# Tuning a minibinder against a mucin-binding protein

The target was a mucin-binding protein from Limosilactobacillus mucosae, or possibly one domain of it: LTSPTIAGYTPSEAVVKRSSNSDAEQGPTVPVIYTADAQKVHVQYIDGETDKLLRQDDLDGYTDETIPYSTAEGIKKFEGDGYELFKDNFPAGEKFDNDDKTDQTYTVIFKHHRENVDPNHSS

The starting design was a 90-residue minibinder: PKRYILNISVYQKGGGMSPEEAIKKLMKAFNKLSDEEKRKFMEELREAQKKGKDSPEVTKEIMKEVFGDKLDPKLLEDHDFEVSVEEVDN

This is the structural model for those sequences.
């Protein structure tokens, strides 16, 4: 039998099983085991003024699992390097998706620290 | 990784096609469903199981709702289906 497909899962072979104690047309059973596929997530820390990639964290997991990751460490690191957080696009409680063809990618965008910079002196 | 086990059992109620052929038709119809419809089917089965309401009658109602006209109503008249979904961690 061809196993039914479920996106993000790999099915076992669909094999009909019958009770050895039955001569009648009793119900055969077909178990199908679906195993979550491997998924990848990328978290990119970006200089929003230059579009330069500062760092990429690559995460591996399985379909529908919660991603065990926080941007807190990366934000603290780049703020210590003189950046200011502009936008953290990594959703709280985010999960690995079911799209085996496409990695999830989230951006954490910084701007250059510009406190006390007079904009009228820019050419 | 997380595993789900889908168990399908079919029982003959009267005349009509064999239980094995009924399973084949159900599996072919399942593969015609969209990903959203497949997830809905699995979710409704799990919800019925959690409430202890996974009778053949409830299973048929879920099948009618999700599959619509993709399943021959004669298939549902001539057979009872037990369909369970179990979540298993390694």

The binder's first strand paired with the target's backbone from G27 to A36. Its first helix covered target L1, P4, I6, P28 and V30, while its second reached target T5, I6 and N98. Salt bridges joined binder E20 to target R18, and binder R39 to target D64.

All structures, and every gain, loss or neutral effect, were computational estimates rather than measurements. Each trial mutated the template, the best design up to that point, and was compared with it. Residues belong to the binder unless labelled as the target's.

## Trial 1: F30W and D35E

With F30W and D35E, the design ranked far worse. In the first helix, F30 had rested against target P4 and I6; in the second, D35 had hydrogen-bonded to target N98. The variant could not be placed reliably, so its contacts were unknown. The bulkier tryptophan may have crowded the hydrophobic patch, or the longer glutamate may have misplaced its carboxylate.

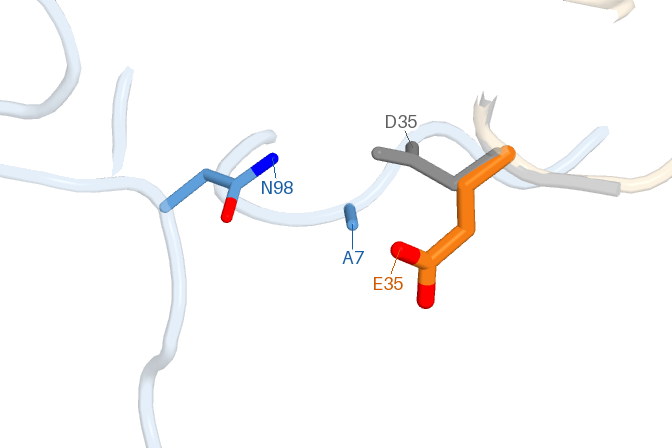
D35E overlaid on the template's pose, with the old side chain gray, the new one orange, and target A7 and N98 blue. In every panel, a dashed line is a polar contact in that particular model; the discussion ignores those that don't recur across predictions.

## Trial 2: I8A and N31H

I8A with N31H was predicted to be severely damaging, leaving no dependable binding arrangement. The strand residue I8 had paired its backbone with target V30. N31, in the first helix, had touched target P4 and hydrogen-bonded to the backbone and side chain of target T5. Alanine removed hydrophobic bulk, and histidine may have failed to reproduce the amide's bonding geometry.

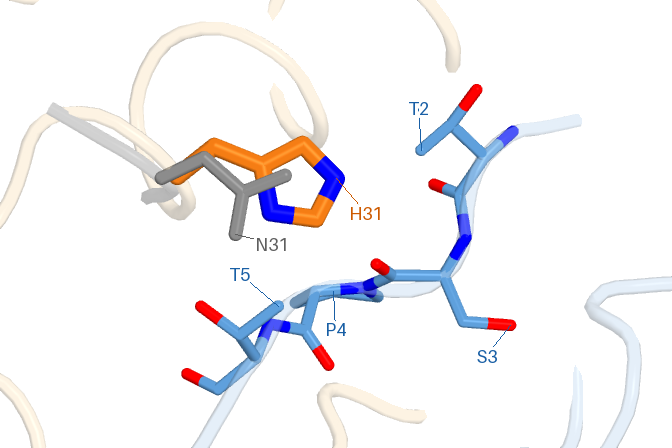
N31H overlaid on the template's pose, beside target T2, S3, P4 and T5.

## Trial 3: V10R and K24R

The V10R and K24R variant came out far behind in the prediction. The backbone of V10 had bonded to target G27 and P28, and K24, in the first helix, had leaned on target L1. No trustworthy complex emerged. Fitting a long, charged arginine into valine's place on the strand seemed the likelier difficulty, though neither mutation was tested alone.

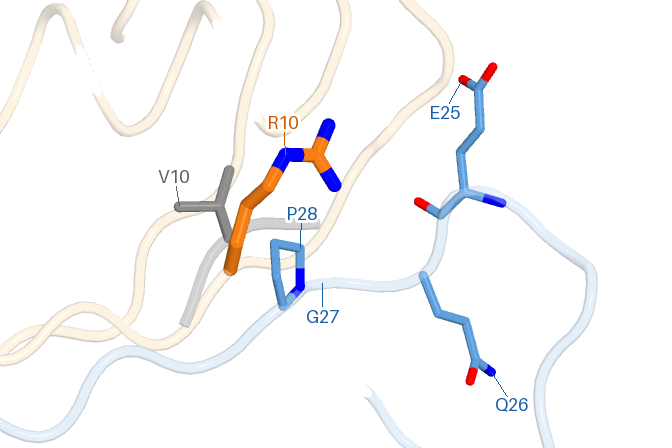
V10R overlaid on the template's pose, beside target E25, Q26, G27 and P28.

## Trial 4: M27R and N31Q

M27R and N31Q made the modelled interaction much weaker and its geometry uncertain. From the first helix, M27 had nestled among target L1, P4 and V30, a nonpolar setting that probably disfavored arginine's charge. Glutamine kept the amide at position 31, but its extra length may have upset the bonds to target T5.

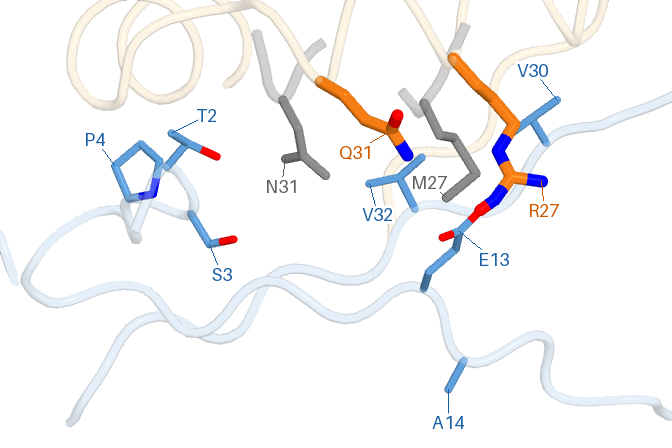
M27R and N31Q, with target residues including P4, V30 and V32.

## Trial 5: Y4M and N31V

Combining Y4M with N31V gave a design that ranked far worse and had no reliable placement. On the strand, Y4 had touched target Y9 and shared backbone hydrogen bonding with target Y34. Methionine removed the aromatic ring, while valine could not supply the side-chain hydrogen bonds of N31. Either loss could have mattered. The starting design remained the template.

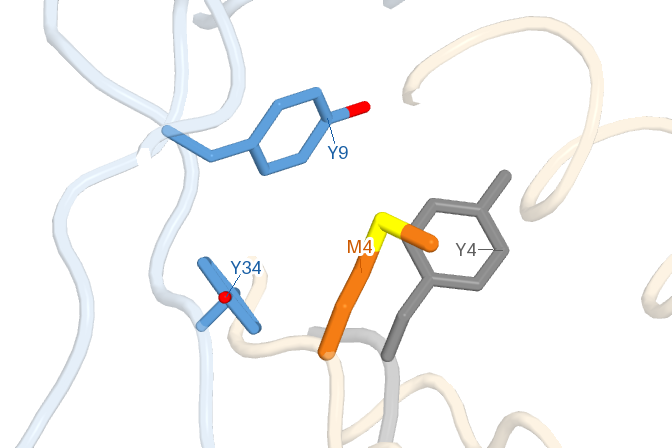
Y4M beside target Y9 and Y34.

## Trial 6: R3Q and S9T

R3Q and S9T came out ahead in the prediction. On the pairing strand, Q3 preserved arginine's contacts with target I33 and T35 and added a hydrogen bond to the latter. T9 retained serine's bond to target T29, and Y11 gained contact with target E25. The added bond and threonine's preference for strands were both plausible contributors. Both mutations entered the template.

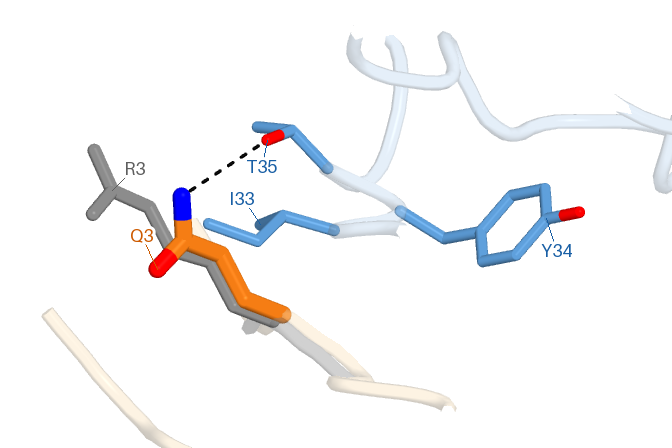
R3Q beside target I33, Y34 and T35.

## Trial 7: Q3R and L6Y

With Q3R and L6Y, the design was expected to be a much weaker binder, and its position on the target was unresolved. L6 had paired with the backbone of target V32 and lain against target Y34. The reversion removed the glutamine that bonded to target T35, but the starting complex had accommodated arginine there. Suspicion therefore fell mainly on tyrosine crowding the middle of the strand.

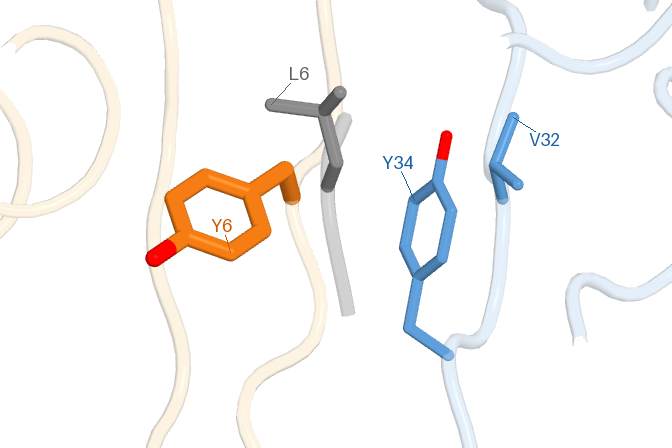
L6Y overlaid on the template's pose, beside target V32 and Y34.

## Trial 8: K24S and E82D

K24S and E82D were predicted to be tolerated, with no clear gain, and were not kept. Serine only grazed target L1, against which lysine had rested, suggesting that this contact mattered little. Position 82, on the second strand, had no lasting target contact with either acidic side chain.

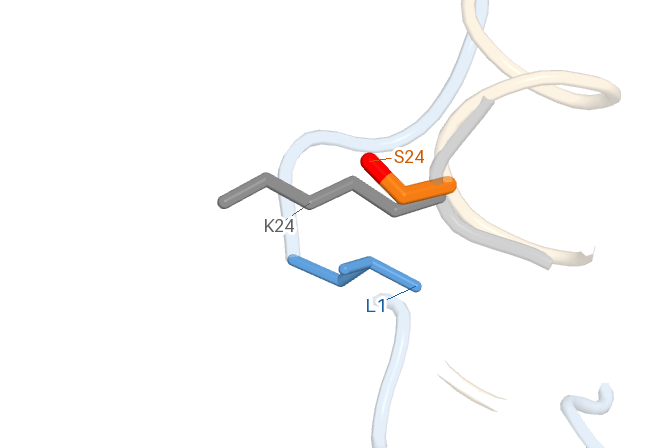
K24S beside target L1.

## Trial 9: I8M and V10A

The modelled interaction got stronger with I8M and V10A. Both positions kept their backbone bonds, to target V30 and P28 respectively, and M8 added packing against target V30. T9 and Y11 gained contact with target G27, while N7 lost its contact with target P31. Flexible methionine or smaller alanine may have let the strand settle more closely. Both were carried forward.

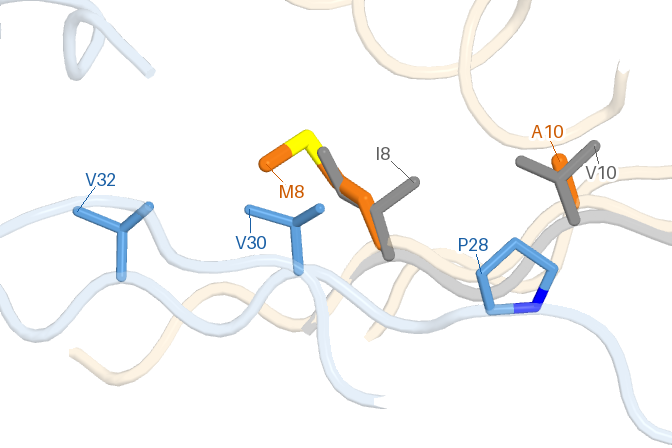
I8M and V10A, with target P28, V30 and V32.

## Trial 10: M8I and K40R

M8I with K40R ranked about the same, leaving the template unchanged. Isoleucine kept the backbone bond to target V30 but lost methionine's packing there. Meanwhile, N7 touched target P31 and K38 settled against target T5. Position 40, in the second helix, made no persistent target contact before or after. Methionine's extra packing thus appeared dispensable.

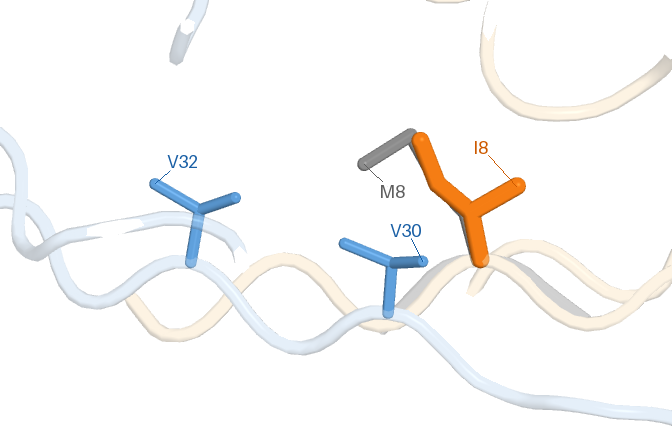
M8I beside target V30 and V32.

## Trial 11: M8I and K28E

Pairing M8I with K28E came out level in the prediction, and neither was adopted. Again, packing against target V30 disappeared and N7 regained target P31. Neither residue at position 28, in the first helix, engaged the target steadily. These reversions hinted that V10A mattered more in trial 9, although each carried a second mutation.

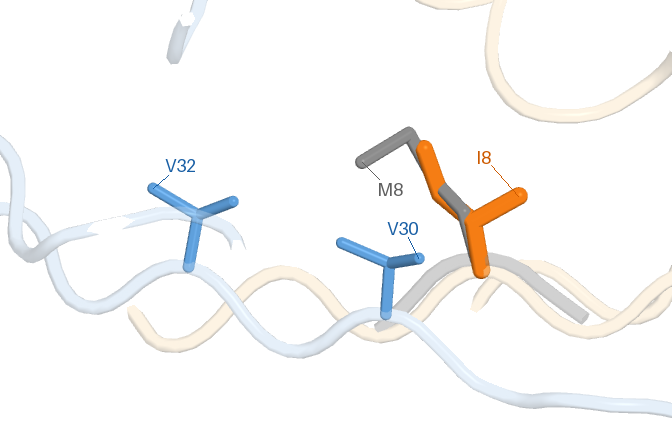
M8I with target V30 and V32.

## Trial 12: G16S and L26F

G16S and L26F left the modelled interaction essentially unchanged and were set aside. Position 16 lay in a loop and position 26 in the first helix, neither in sustained contact with the target before or after. K38 gained packing against target T5 without evident benefit.

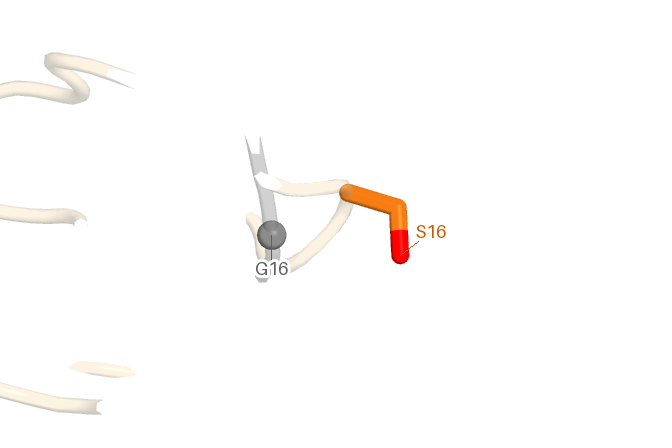
G16S, with no target residue near enough to draw.

## Trial 13: Q49R and E82K

Q49R with E82K was predicted to be advantageous, and both joined the template. Neither position, in the second helix and second strand respectively, touched the target consistently in either design. Elsewhere, N7 met target P31, K38 leaned on target T5, and M42 reached target Y34. The contacts did not clearly explain the gain. Added positive charge might have complemented this acidic target.

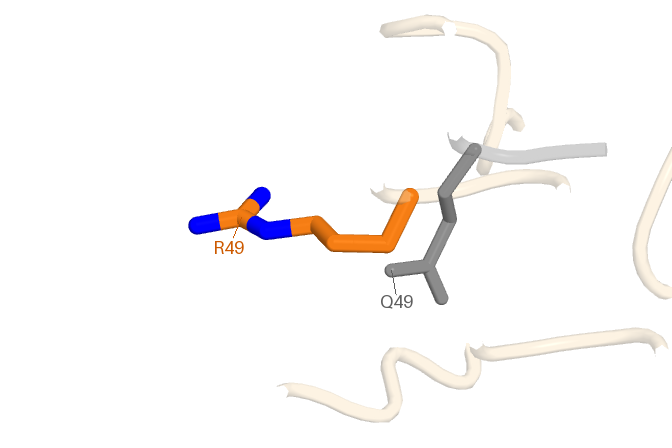
Q49R, with no target residue near enough to draw.

## Trial 14: M8F and I23G

M8F and I23G ranked worse and were dropped. F8 kept the backbone bond to target V30 but no longer packed against it. Glycine lost the contacts that I23, in the first helix, had made with target P28 and V30. P19 also parted from target P28, Q3 left target I33, and the backbone bond of A10 moved from target P28 to G27. A cavity, a loosened helix or the rigid phenyl ring could have caused this rearrangement.

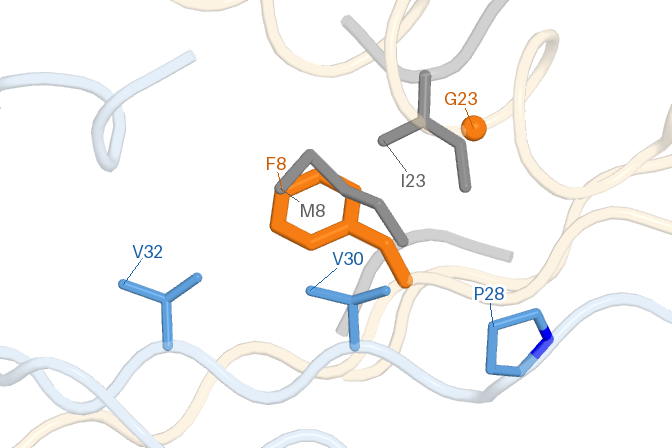
M8F and I23G, with target P28, V30 and V32.

## Trial 15: Y4K and K24E

Y4K and K24E ranked roughly level with the template, which stayed as it was. K4 preserved both the contact with target Y9 and the backbone bond to target Y34, and E24 still touched target L1. Lysine's hydrocarbon stem apparently substituted for the ring, pointing indirectly to N31V as the greater problem in trial 5.

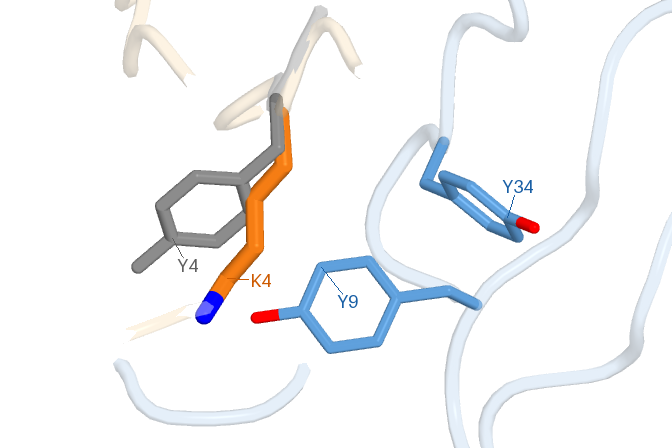
Y4K beside target Y9 and Y34.

## Trial 16: T9S and I23M

T9S and I23M fell far behind in the prediction. Serine held the hydrogen bond to target T29 but lost contact with target G27; methionine touched target V30 but no longer P28. Packing also vanished between I5 and target I33, P19 and target P28, and N31 and target P4. New backbone bonds from A10 to target G27 and Q12 to target E25 did not compensate. As in trial 14, losing branched isoleucine may have unseated the helix, though the mutation was not isolated.

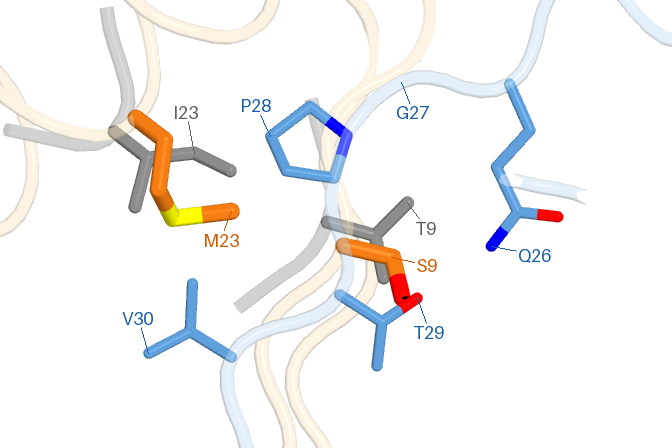
T9S and I23M, with target Q26, G27, P28, T29 and V30.

## The resulting design

The best design came from trial 13, carried R3Q, I8M, S9T, V10A, Q49R and E82K, and ranked far better than the start.

Its sequence was: PKQYILNMTAYQKGGGMSPEEAIKKLMKAFNKLSDEEKRKFMEELREARKKGKDSPEVTKEIMKEVFGDKLDPKLLEDHDFKVSVEEVDN

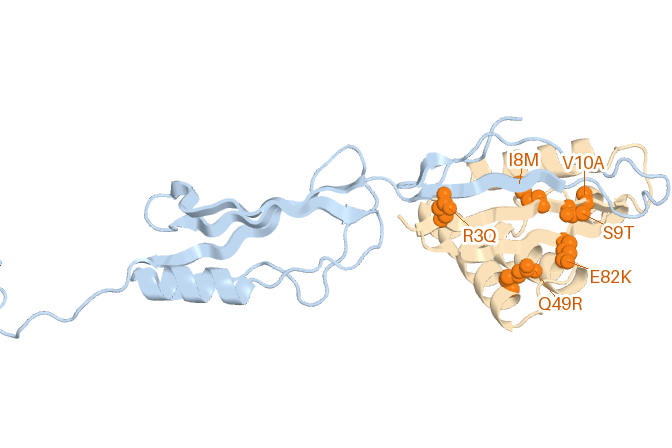
The final complex, with the target pale blue, the binder pale orange and the mutated side chains as orange spheres.

## What this target wants from a binder

The predictions favored a strand pairing through the backbones of positions 2, 4, 6, 8 and 10 with target A36, Y34, V32, V30 and P28. Along it, they favored hydrogen-bonding Q3 and T9, leucine at 6, methionine or isoleucine at 8, and small alanine at 10.

In the helices, the best-ranked designs kept hydrophobic I23, M27, F30 and M42 against the target's nonpolar surface, N31 and K38 bonded to target T5, and the salt bridges of E20 and R39. Positions 4 and 24 tolerated quite different side chains, and extra positive charge outside the interface may have helped.

The predictions disfavored variants that replaced N31 or I23, put larger aromatics at 6 or 30, or introduced arginine at 10 or 27. Because every mutation came with a partner, these preferences remained inferences.